User: A loop histidine, with a run of acidic residues just before it in the chain, marks a site on the DUF952 domain-containing protein from Bacillales. I have a 75-residue minibinder for this site.

The target sequence, possibly one domain of the protein, is: MQDSIIYCMVPKTYWEKWMDKDHYLPRDYEQEGFIHATKGDELLEKVANRVYAQFDEELYVLVVDETKTTSEVKYEAAKDGLLYPHIYGPLNQEAIVDIKQMNRIDGQWRLGTSIR

The starting binder is: MTKRELLERILAAKTDDEVRAILAQLRRQYPNDKLVAAVRRAKRDNPSPPNEASPGFEEAMAKFKAEVRKLMGLN

Folding the sequences together gives this model.
Amino acid sequence: MQDSIIYCMVPKTYWEKWMDKDHYLPRDYEQEGFIHATKGDELLEKVANRVYAQFDEELYVLVVDETKTTSEVKYEAAKDGLLYPHIYGPLNQEAIVDIKQMNRIDGQWRLGTSIR
Amino acid sequence: MTKRELLERILAAKTDDEVRAILAQLRRQYPNDKLVAAVRRAKRDNPSPPNEASPGFEEAMAKFKAEVRKLMGLN
């Protein structure tokens, strides 16, 4: 059984600007040239606790099936030596198969349940 | 506009959108520059909340700009 799920974290209020459109682009798309994603729940939580440690707003996770993306997904090495999926182009809405909330539990981000 | 001039404009910028627009220009003009890559990473690692009135916005922007000054060799 092949796991094709990758994750894109997004602030809730920013996602609300895109949820009714036919695609999604993150705030940093033009500065980066691709959409950052993470594969695996444990790595997602580690990244959230590194990047969003001081973040005081709600944080959503777009649950993406990479087999349904219209833009190319490349796995590329980051500075930590791990491979991360990068989506080179807009993320079509059909590839977003679920949306989950990140929860703050005892000061740590944990992947929560679906909000759909 | 030169790399240094664009970085100085980042330090003067007041909004998240302005910072991100300048970073996009730096990526396009200097796609293989290690300093530009480090500045882009600093912004990615210090994301601002969308609510610009929050204390979290001011803190994230300040942390990002402090890292930019360090990378430029400034105080």

How do they meet?

Expert: The binder's second and third helices face the target from Arg27 to His36, and the following loop reaches target Pro11 and the stretch from Arg50 to Glu57. All structures and outcomes here come from computation, with nothing measured experimentally. Each step makes a mutation in the parent, meaning the best design so far, and is compared with it.

User: What happens with binder Arg44 to Tyr?

Expert: Predicted binding is greatly reduced. Arg44, on the third helix, lies against target His36 and hydrogen-bonds to it, whereas the tyrosine variant cannot be placed reliably on the target. A rigid, neutral ring is probably a poor substitute for a flexible, positive side chain near so many acidic residues.

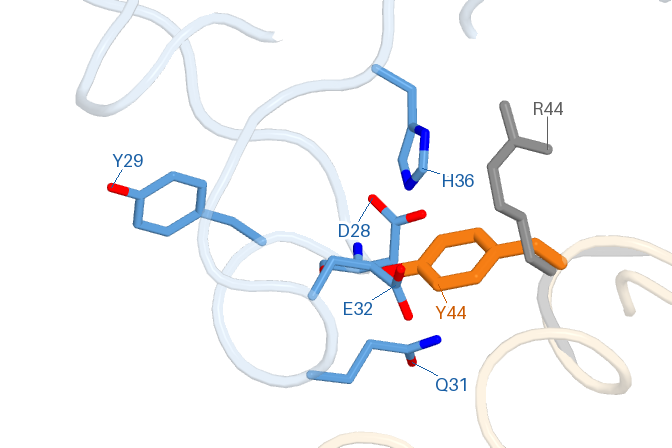
Binder Arg44 (gray) to Tyr (orange), overlaid on the parent's pose, with target Asp28, Glu32 and His36 among the residues in blue. Dashes in these pictures mark polar contacts in a single prediction; the discussion ignores those that don't recur across predictions.

User: And Glu59 to Arg, on the binder's fourth helix?

Expert: The calculation strongly disfavors it. Glu59 only grazes target Gln54, and with arginine no dependable bound arrangement emerges. So faint a contact does not explain the loss.

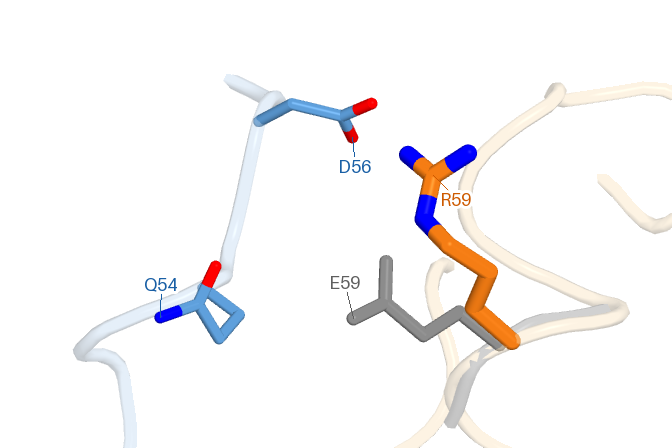
Binder Glu59 to Arg, overlaid on the parent's pose, with target Gln54 and Asp56.

User: What about binder Arg44 to Ser?

Expert: Predicted binding is sharply reduced, and the binder's placement becomes uncertain. Serine can form hydrogen bonds, but it is uncharged and likely too short to reach target His36 as arginine does.

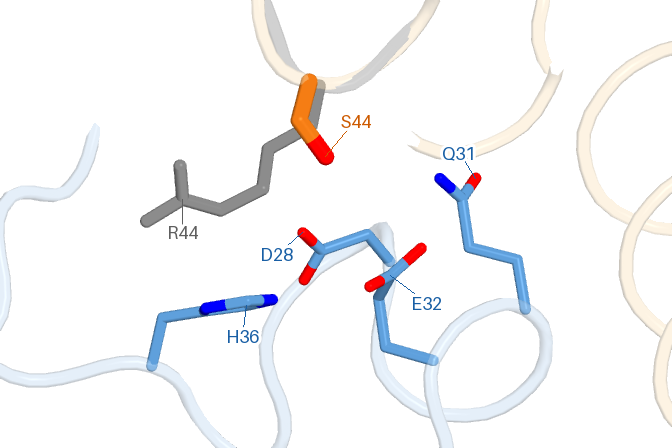
Binder Arg44 to Ser, superimposed on the parent, near target Asp28, Glu32 and His36.

User: How does Ser48 to Pro fare in the binder's loop?

Expert: It is heavily disfavored in this parent. The backbone of Ser48 hydrogen-bonds to target Arg27, while the proline variant yields no trustworthy complex. Proline restricts backbone shape, which may not suit the loop in this sequence context.

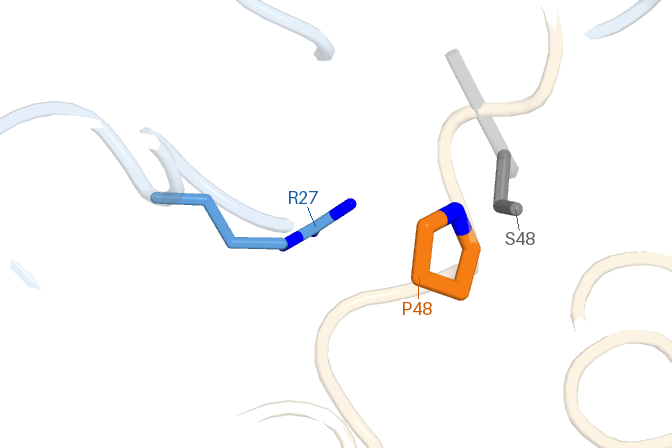
Binder Ser48 to Pro beside target Arg27.

User: The binder has its own Arg27. What does Arg27 to Lys do?

Expert: It greatly reduces predicted binding. From the second helix, this arginine hydrogen-bonds to the backbone of target Glu30 and Gln31 and rests against Glu32. Lysine keeps the charge yet gives no settled binding mode, suggesting that arginine's reach and broad, hydrogen-donating guanidinium group matter.

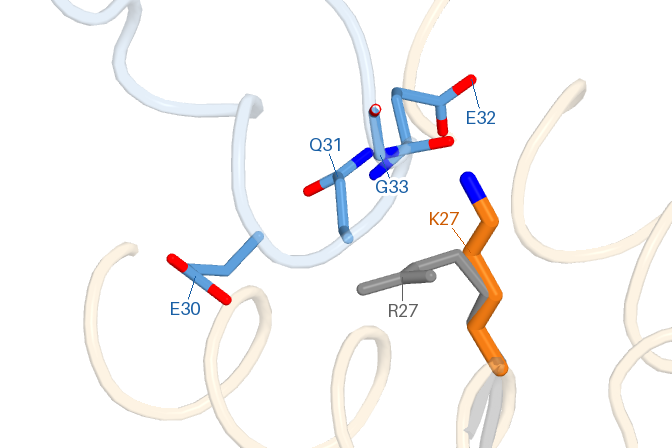
Binder Arg27 to Lys, overlaid on the parent's pose, with target Glu30, Gln31 and Glu32.

User: And Asn51 to Ala in the binder's loop?

Expert: This is strongly disfavored by the calculation. Asn51 hydrogen-bonds through its backbone to target Glu57, and the variant has no reliable placement. Alanine has the same backbone groups, so the asparagine side chain may help shape the loop.

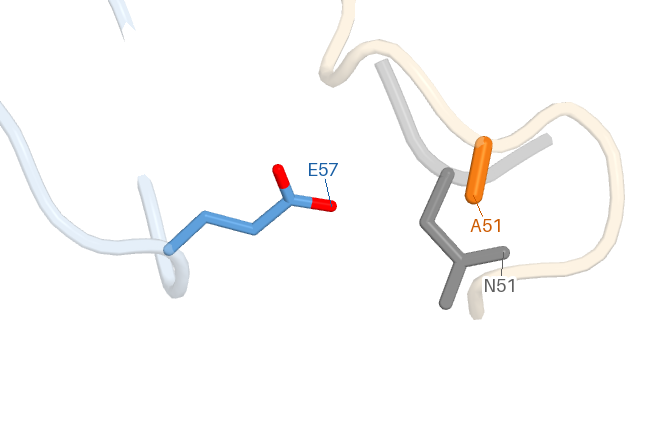
Binder Asn51 to Ala, superimposed on the parent, beside target Glu57.

User: What comes of binder Ser48 to Tyr?

Expert: Predicted binding is much reduced. The model is too uncertain to show whether the backbone bond to target Arg27 survives. A bulky ring may be hard to accommodate here.

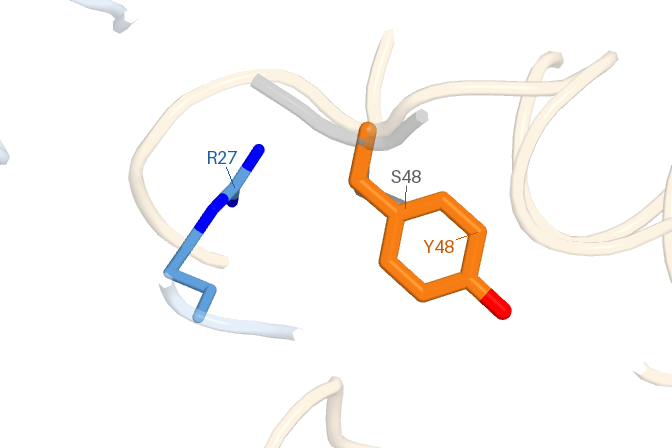
Binder Ser48 to Tyr, overlaid on the parent's pose, with target Arg27.

User: And its neighbor, Pro49 to Tyr?

Expert: It is disfavored, though less severely than the earlier mutations. Binder Pro49 nestles against target Phe55 and Glu57, while the tyrosine variant finds no clear fit. Proline's compact ring plausibly supplies both close packing and loop stiffness.

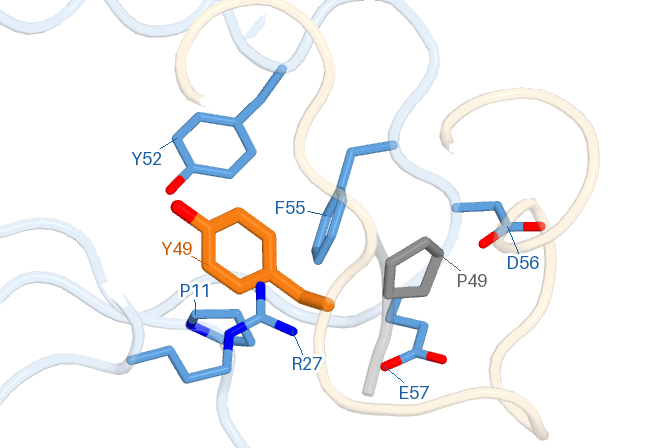
Binder Pro49 to Tyr, superimposed on the parent, near target Tyr52, Phe55 and Glu57.

User: What about Asp45 to Ile, at the start of the binder's loop?

Expert: Predicted binding is improved, and this variant becomes the parent. Asp45 forms a salt bridge with target Arg50, whereas isoleucine only brushes Arg50 and Val51. Those light contacts hardly explain the gain, though a salt bridge can be worth little once its charges pay the cost of shedding water.

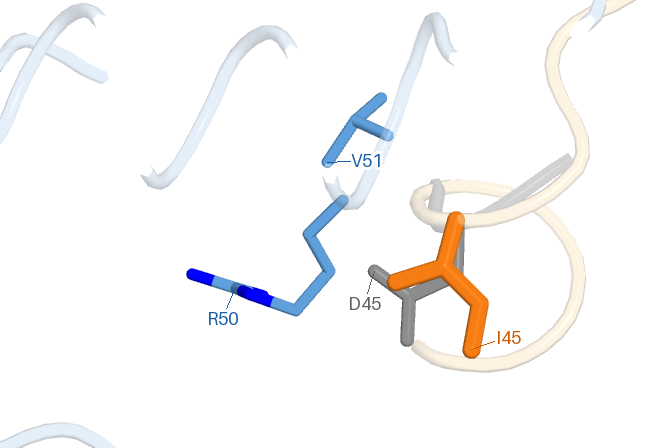
Binder Asp45 to Ile with target Arg50 and Val51.

User: With Ile45 in place, how does binder Arg44 to Tyr do?

Expert: The calculation again strongly disfavors it. Arg44 still leans on target His36 in this parent, and tyrosine leaves the complex poorly defined. The new neighbor does not make the ring acceptable.

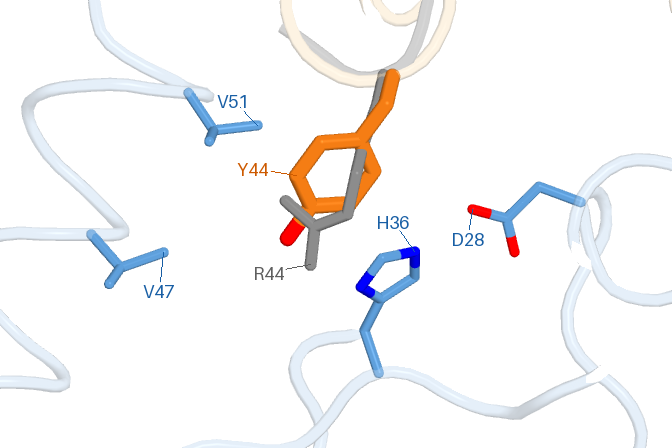
Binder Arg44 to Tyr with target Asp28, His36, Val47 and Val51.

User: And Asp16 to Val, on the binder's second helix?

Expert: Predicted binding is greatly reduced. Valine cannot replace the salt bridge from Asp16 to target Arg27, and no convincing complex results. Unlike the one at binder position 45, this charge pair appears to be important.

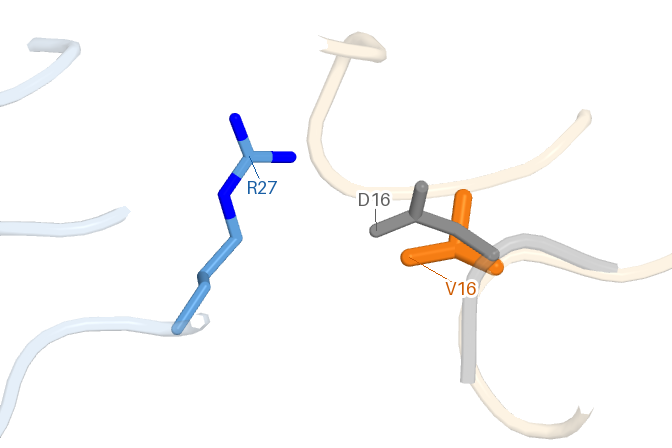
Binder Asp16 to Val, overlaid on the parent's pose, beside target Arg27.

User: What does binder Glu59 to Arg do in the current parent?

Expert: It is favored, and Arg59 is carried forward with Ile45. Glu59 has no lasting contact with the target here, while arginine forms a salt bridge with target Asp56, complementing an acidic loop. The same mutation is strongly disfavored alongside binder Asp45, so perhaps Ile45 lets the binder sit in a way that allows this pairing.

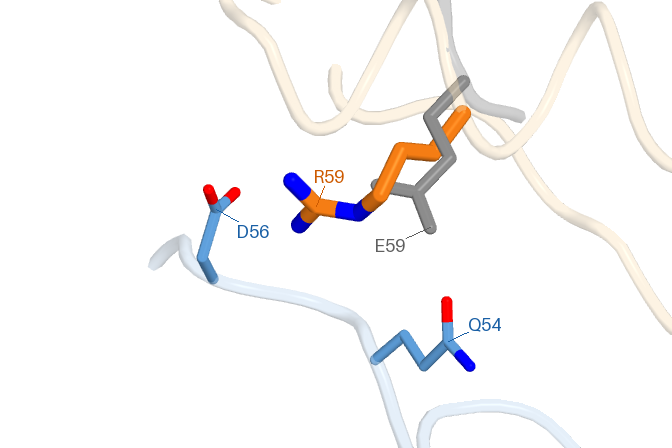
Binder Glu59 to Arg with target Gln54 and Asp56.

User: And binder Arg44 to Tyr with both of those present?

Expert: Once more, predicted binding is sharply reduced. The parent's arginine lies against target His36, and the variant cannot be positioned with confidence. The same result in three backgrounds points to a local requirement.

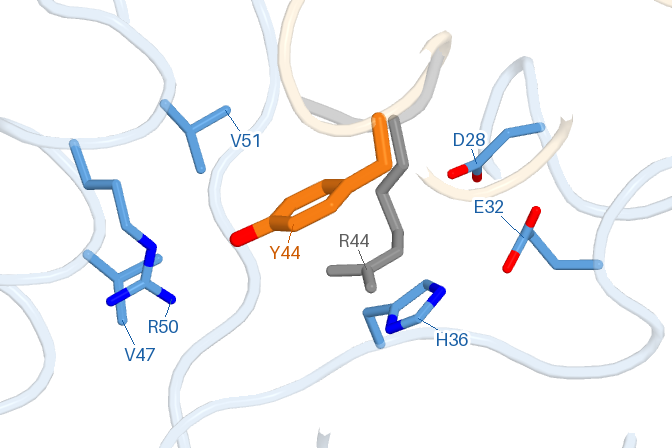
Binder Arg44 to Tyr, superimposed on the parent, near target Asp28, Glu32, His36 and Arg50.

User: What about binder Arg44 to Gln?

Expert: That too is heavily disfavored, with no dependable bound structure. Glutamine is polar and flexible, but shorter than arginine and neutral. Every replacement tried here removes the positive charge, which probably matters where target His36 adjoins Asp28 and Glu32.

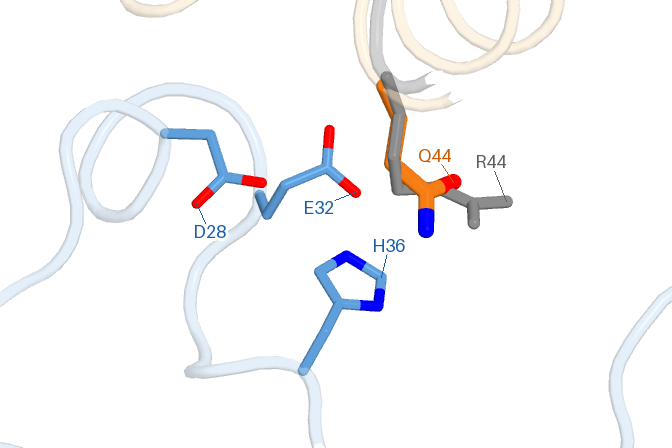
Binder Arg44 to Gln with target Asp28, Glu32 and His36.

User: How does binder Asn51 to Gln fare?

Expert: Predicted binding is much reduced. Glutamine keeps the backbone hydrogen bond to target Glu57 and adds packing against it, while binder Arg41 comes near the similarly charged target Lys79. These contacts do not clearly explain the loss. Together with the alanine result, it suggests that asparagine's particular geometry suits the loop.

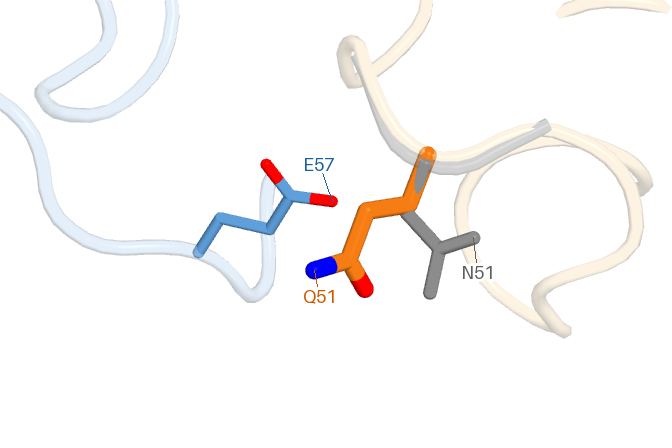
Binder Asn51 to Gln beside target Glu57.

User: And Pro47 to Gly in the same loop?

Expert: The calculation strongly disfavors it. Pro47 sits against target Val51 and Tyr52, whereas glycine holds no consistent contact. Binder Ser48 and Asn51 also lose their backbone bonds to the target, and Pro49 leaves target Glu57. Binder Asp16 and Asp17 gain contacts with target Arg27, but these do not compensate. Glycine's flexibility likely loosens the whole loop.

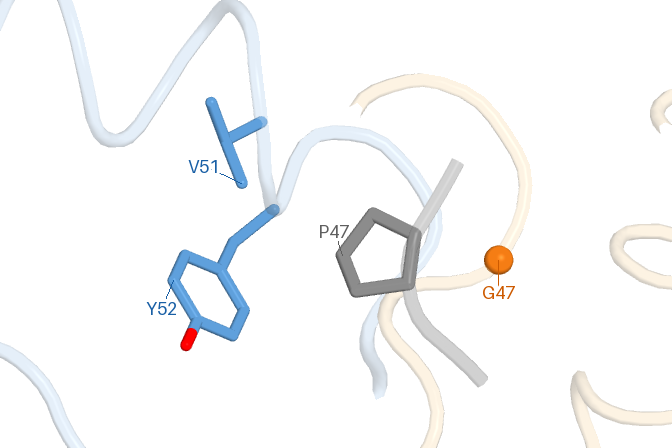
Binder Pro47 to Gly with target Val51 and Tyr52.

User: What happens with binder Ile45 to Gln?

Expert: Predicted binding is greatly reduced. A light touch on target Val51 gives way to a hydrogen bond with target Arg50, and binder Arg41 nears target Lys79. Aspartate and glutamine both engage Arg50 and both trail isoleucine, so this position seems to prefer a nonpolar side chain.

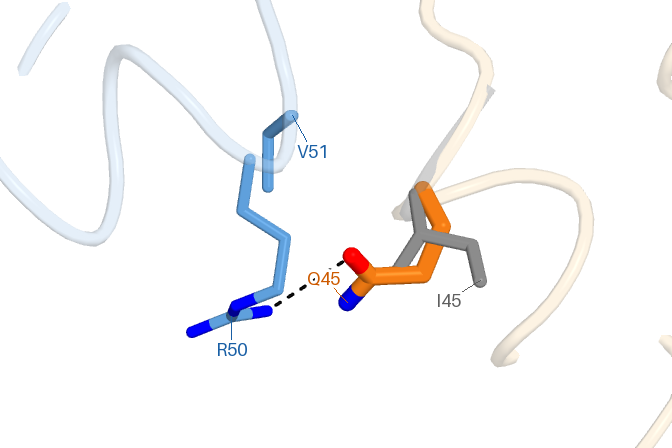
Binder Ile45 to Gln with target Arg50 and Val51.

User: And binder Ser48 to Pro in this parent?

Expert: It is strongly favored, and Pro48 joins the parent. The backbone hydrogen bond to target Arg27 persists while the surrounding loop shifts. Binder Ile45 now packs against target Val51, and binder Asn46 forms a backbone-to-backbone hydrogen bond with that valine. In exchange, binder Pro47 leaves target Val51, Pro49 leaves target Phe55, and Asn51 loses its bond to target Glu57.

Proline may fix a loop shape that is useful only in this background, since it is heavily disfavored in the starting design. Whether that takes Ile45, Arg59 or both is unresolved. Binder Arg41 approaches target Lys79 here too, so that repulsion alone is unlikely to explain the earlier losses.

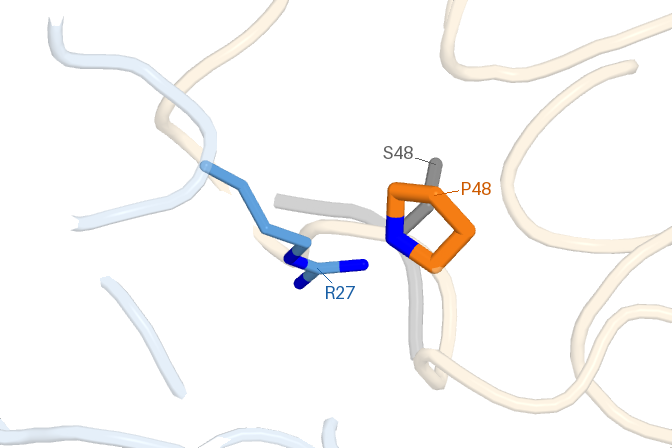
Binder Ser48 to Pro with target Arg27.

User: What about Arg20 to Met, on the binder's second helix?

Expert: Predicted binding is sharply reduced. Arg20 lies against target Arg27 despite their shared charge, and hydrogen-bonds to target Gln31. Methionine removes the repulsion but leaves the binder without a reliable placement, so the arginine's packing and hydrogen bond probably outweigh that cost.

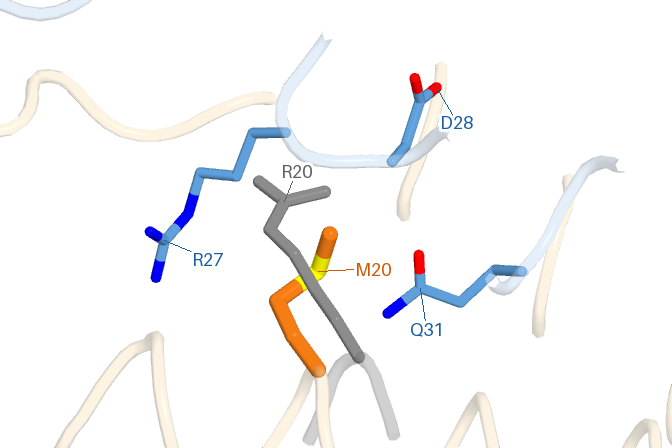
Binder Arg20 to Met with target Arg27, Asp28 and Gln31.

User: Which design is best overall?

Expert: The one combining Asp45 to Ile, Glu59 to Arg and Ser48 to Pro. Its predicted binding is greatly improved over the start, and its interface is modelled with confidence.

Its sequence is: MTKRELLERILAAKTDDEVRAILAQLRRQYPNDKLVAAVRRAKRINPPPPNEASPGFERAMAKFKAEVRKLMGLN

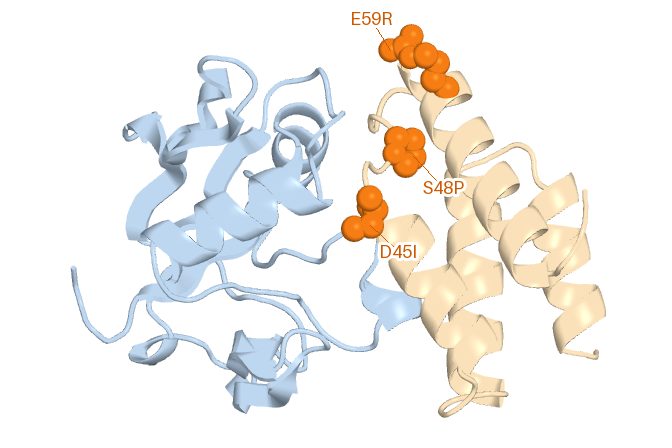
The whole final complex, with the target pale blue, the binder pale orange and the side chains that differ from the start as orange spheres.

User: So what does this target want from a binder?

Expert: On the helices, the predictions favor specific charged side chains. Binder Asp16 pairs with target Arg27, binder Arg20 and Arg27 hydrogen-bond around target Gln31, and binder Arg59 pairs with target Asp56. In the final model, binder Arg44 meets target His36 and forms a salt bridge with Asp28. Binder Arg40 also pairs with target Glu32, though no step tests it.

In the binder's loop, they favor stiffness and nonpolar packing: isoleucine at 45 against target Val51, prolines at 47 and 49 against target Tyr52 and Glu57, and proline at 48 once Ile45 and Arg59 are present. Asparagine is preferred at 51, although it is tested only alongside Ser48.

They disfavor replacing the tested arginines, even with lysine at 27, as well as valine at 16, polar residues at 45, glycine at 47 and tyrosine at 48 or 49. An added hydrogen bond does not guarantee better predicted binding, and a mutation disfavored in one parent can be favored in another.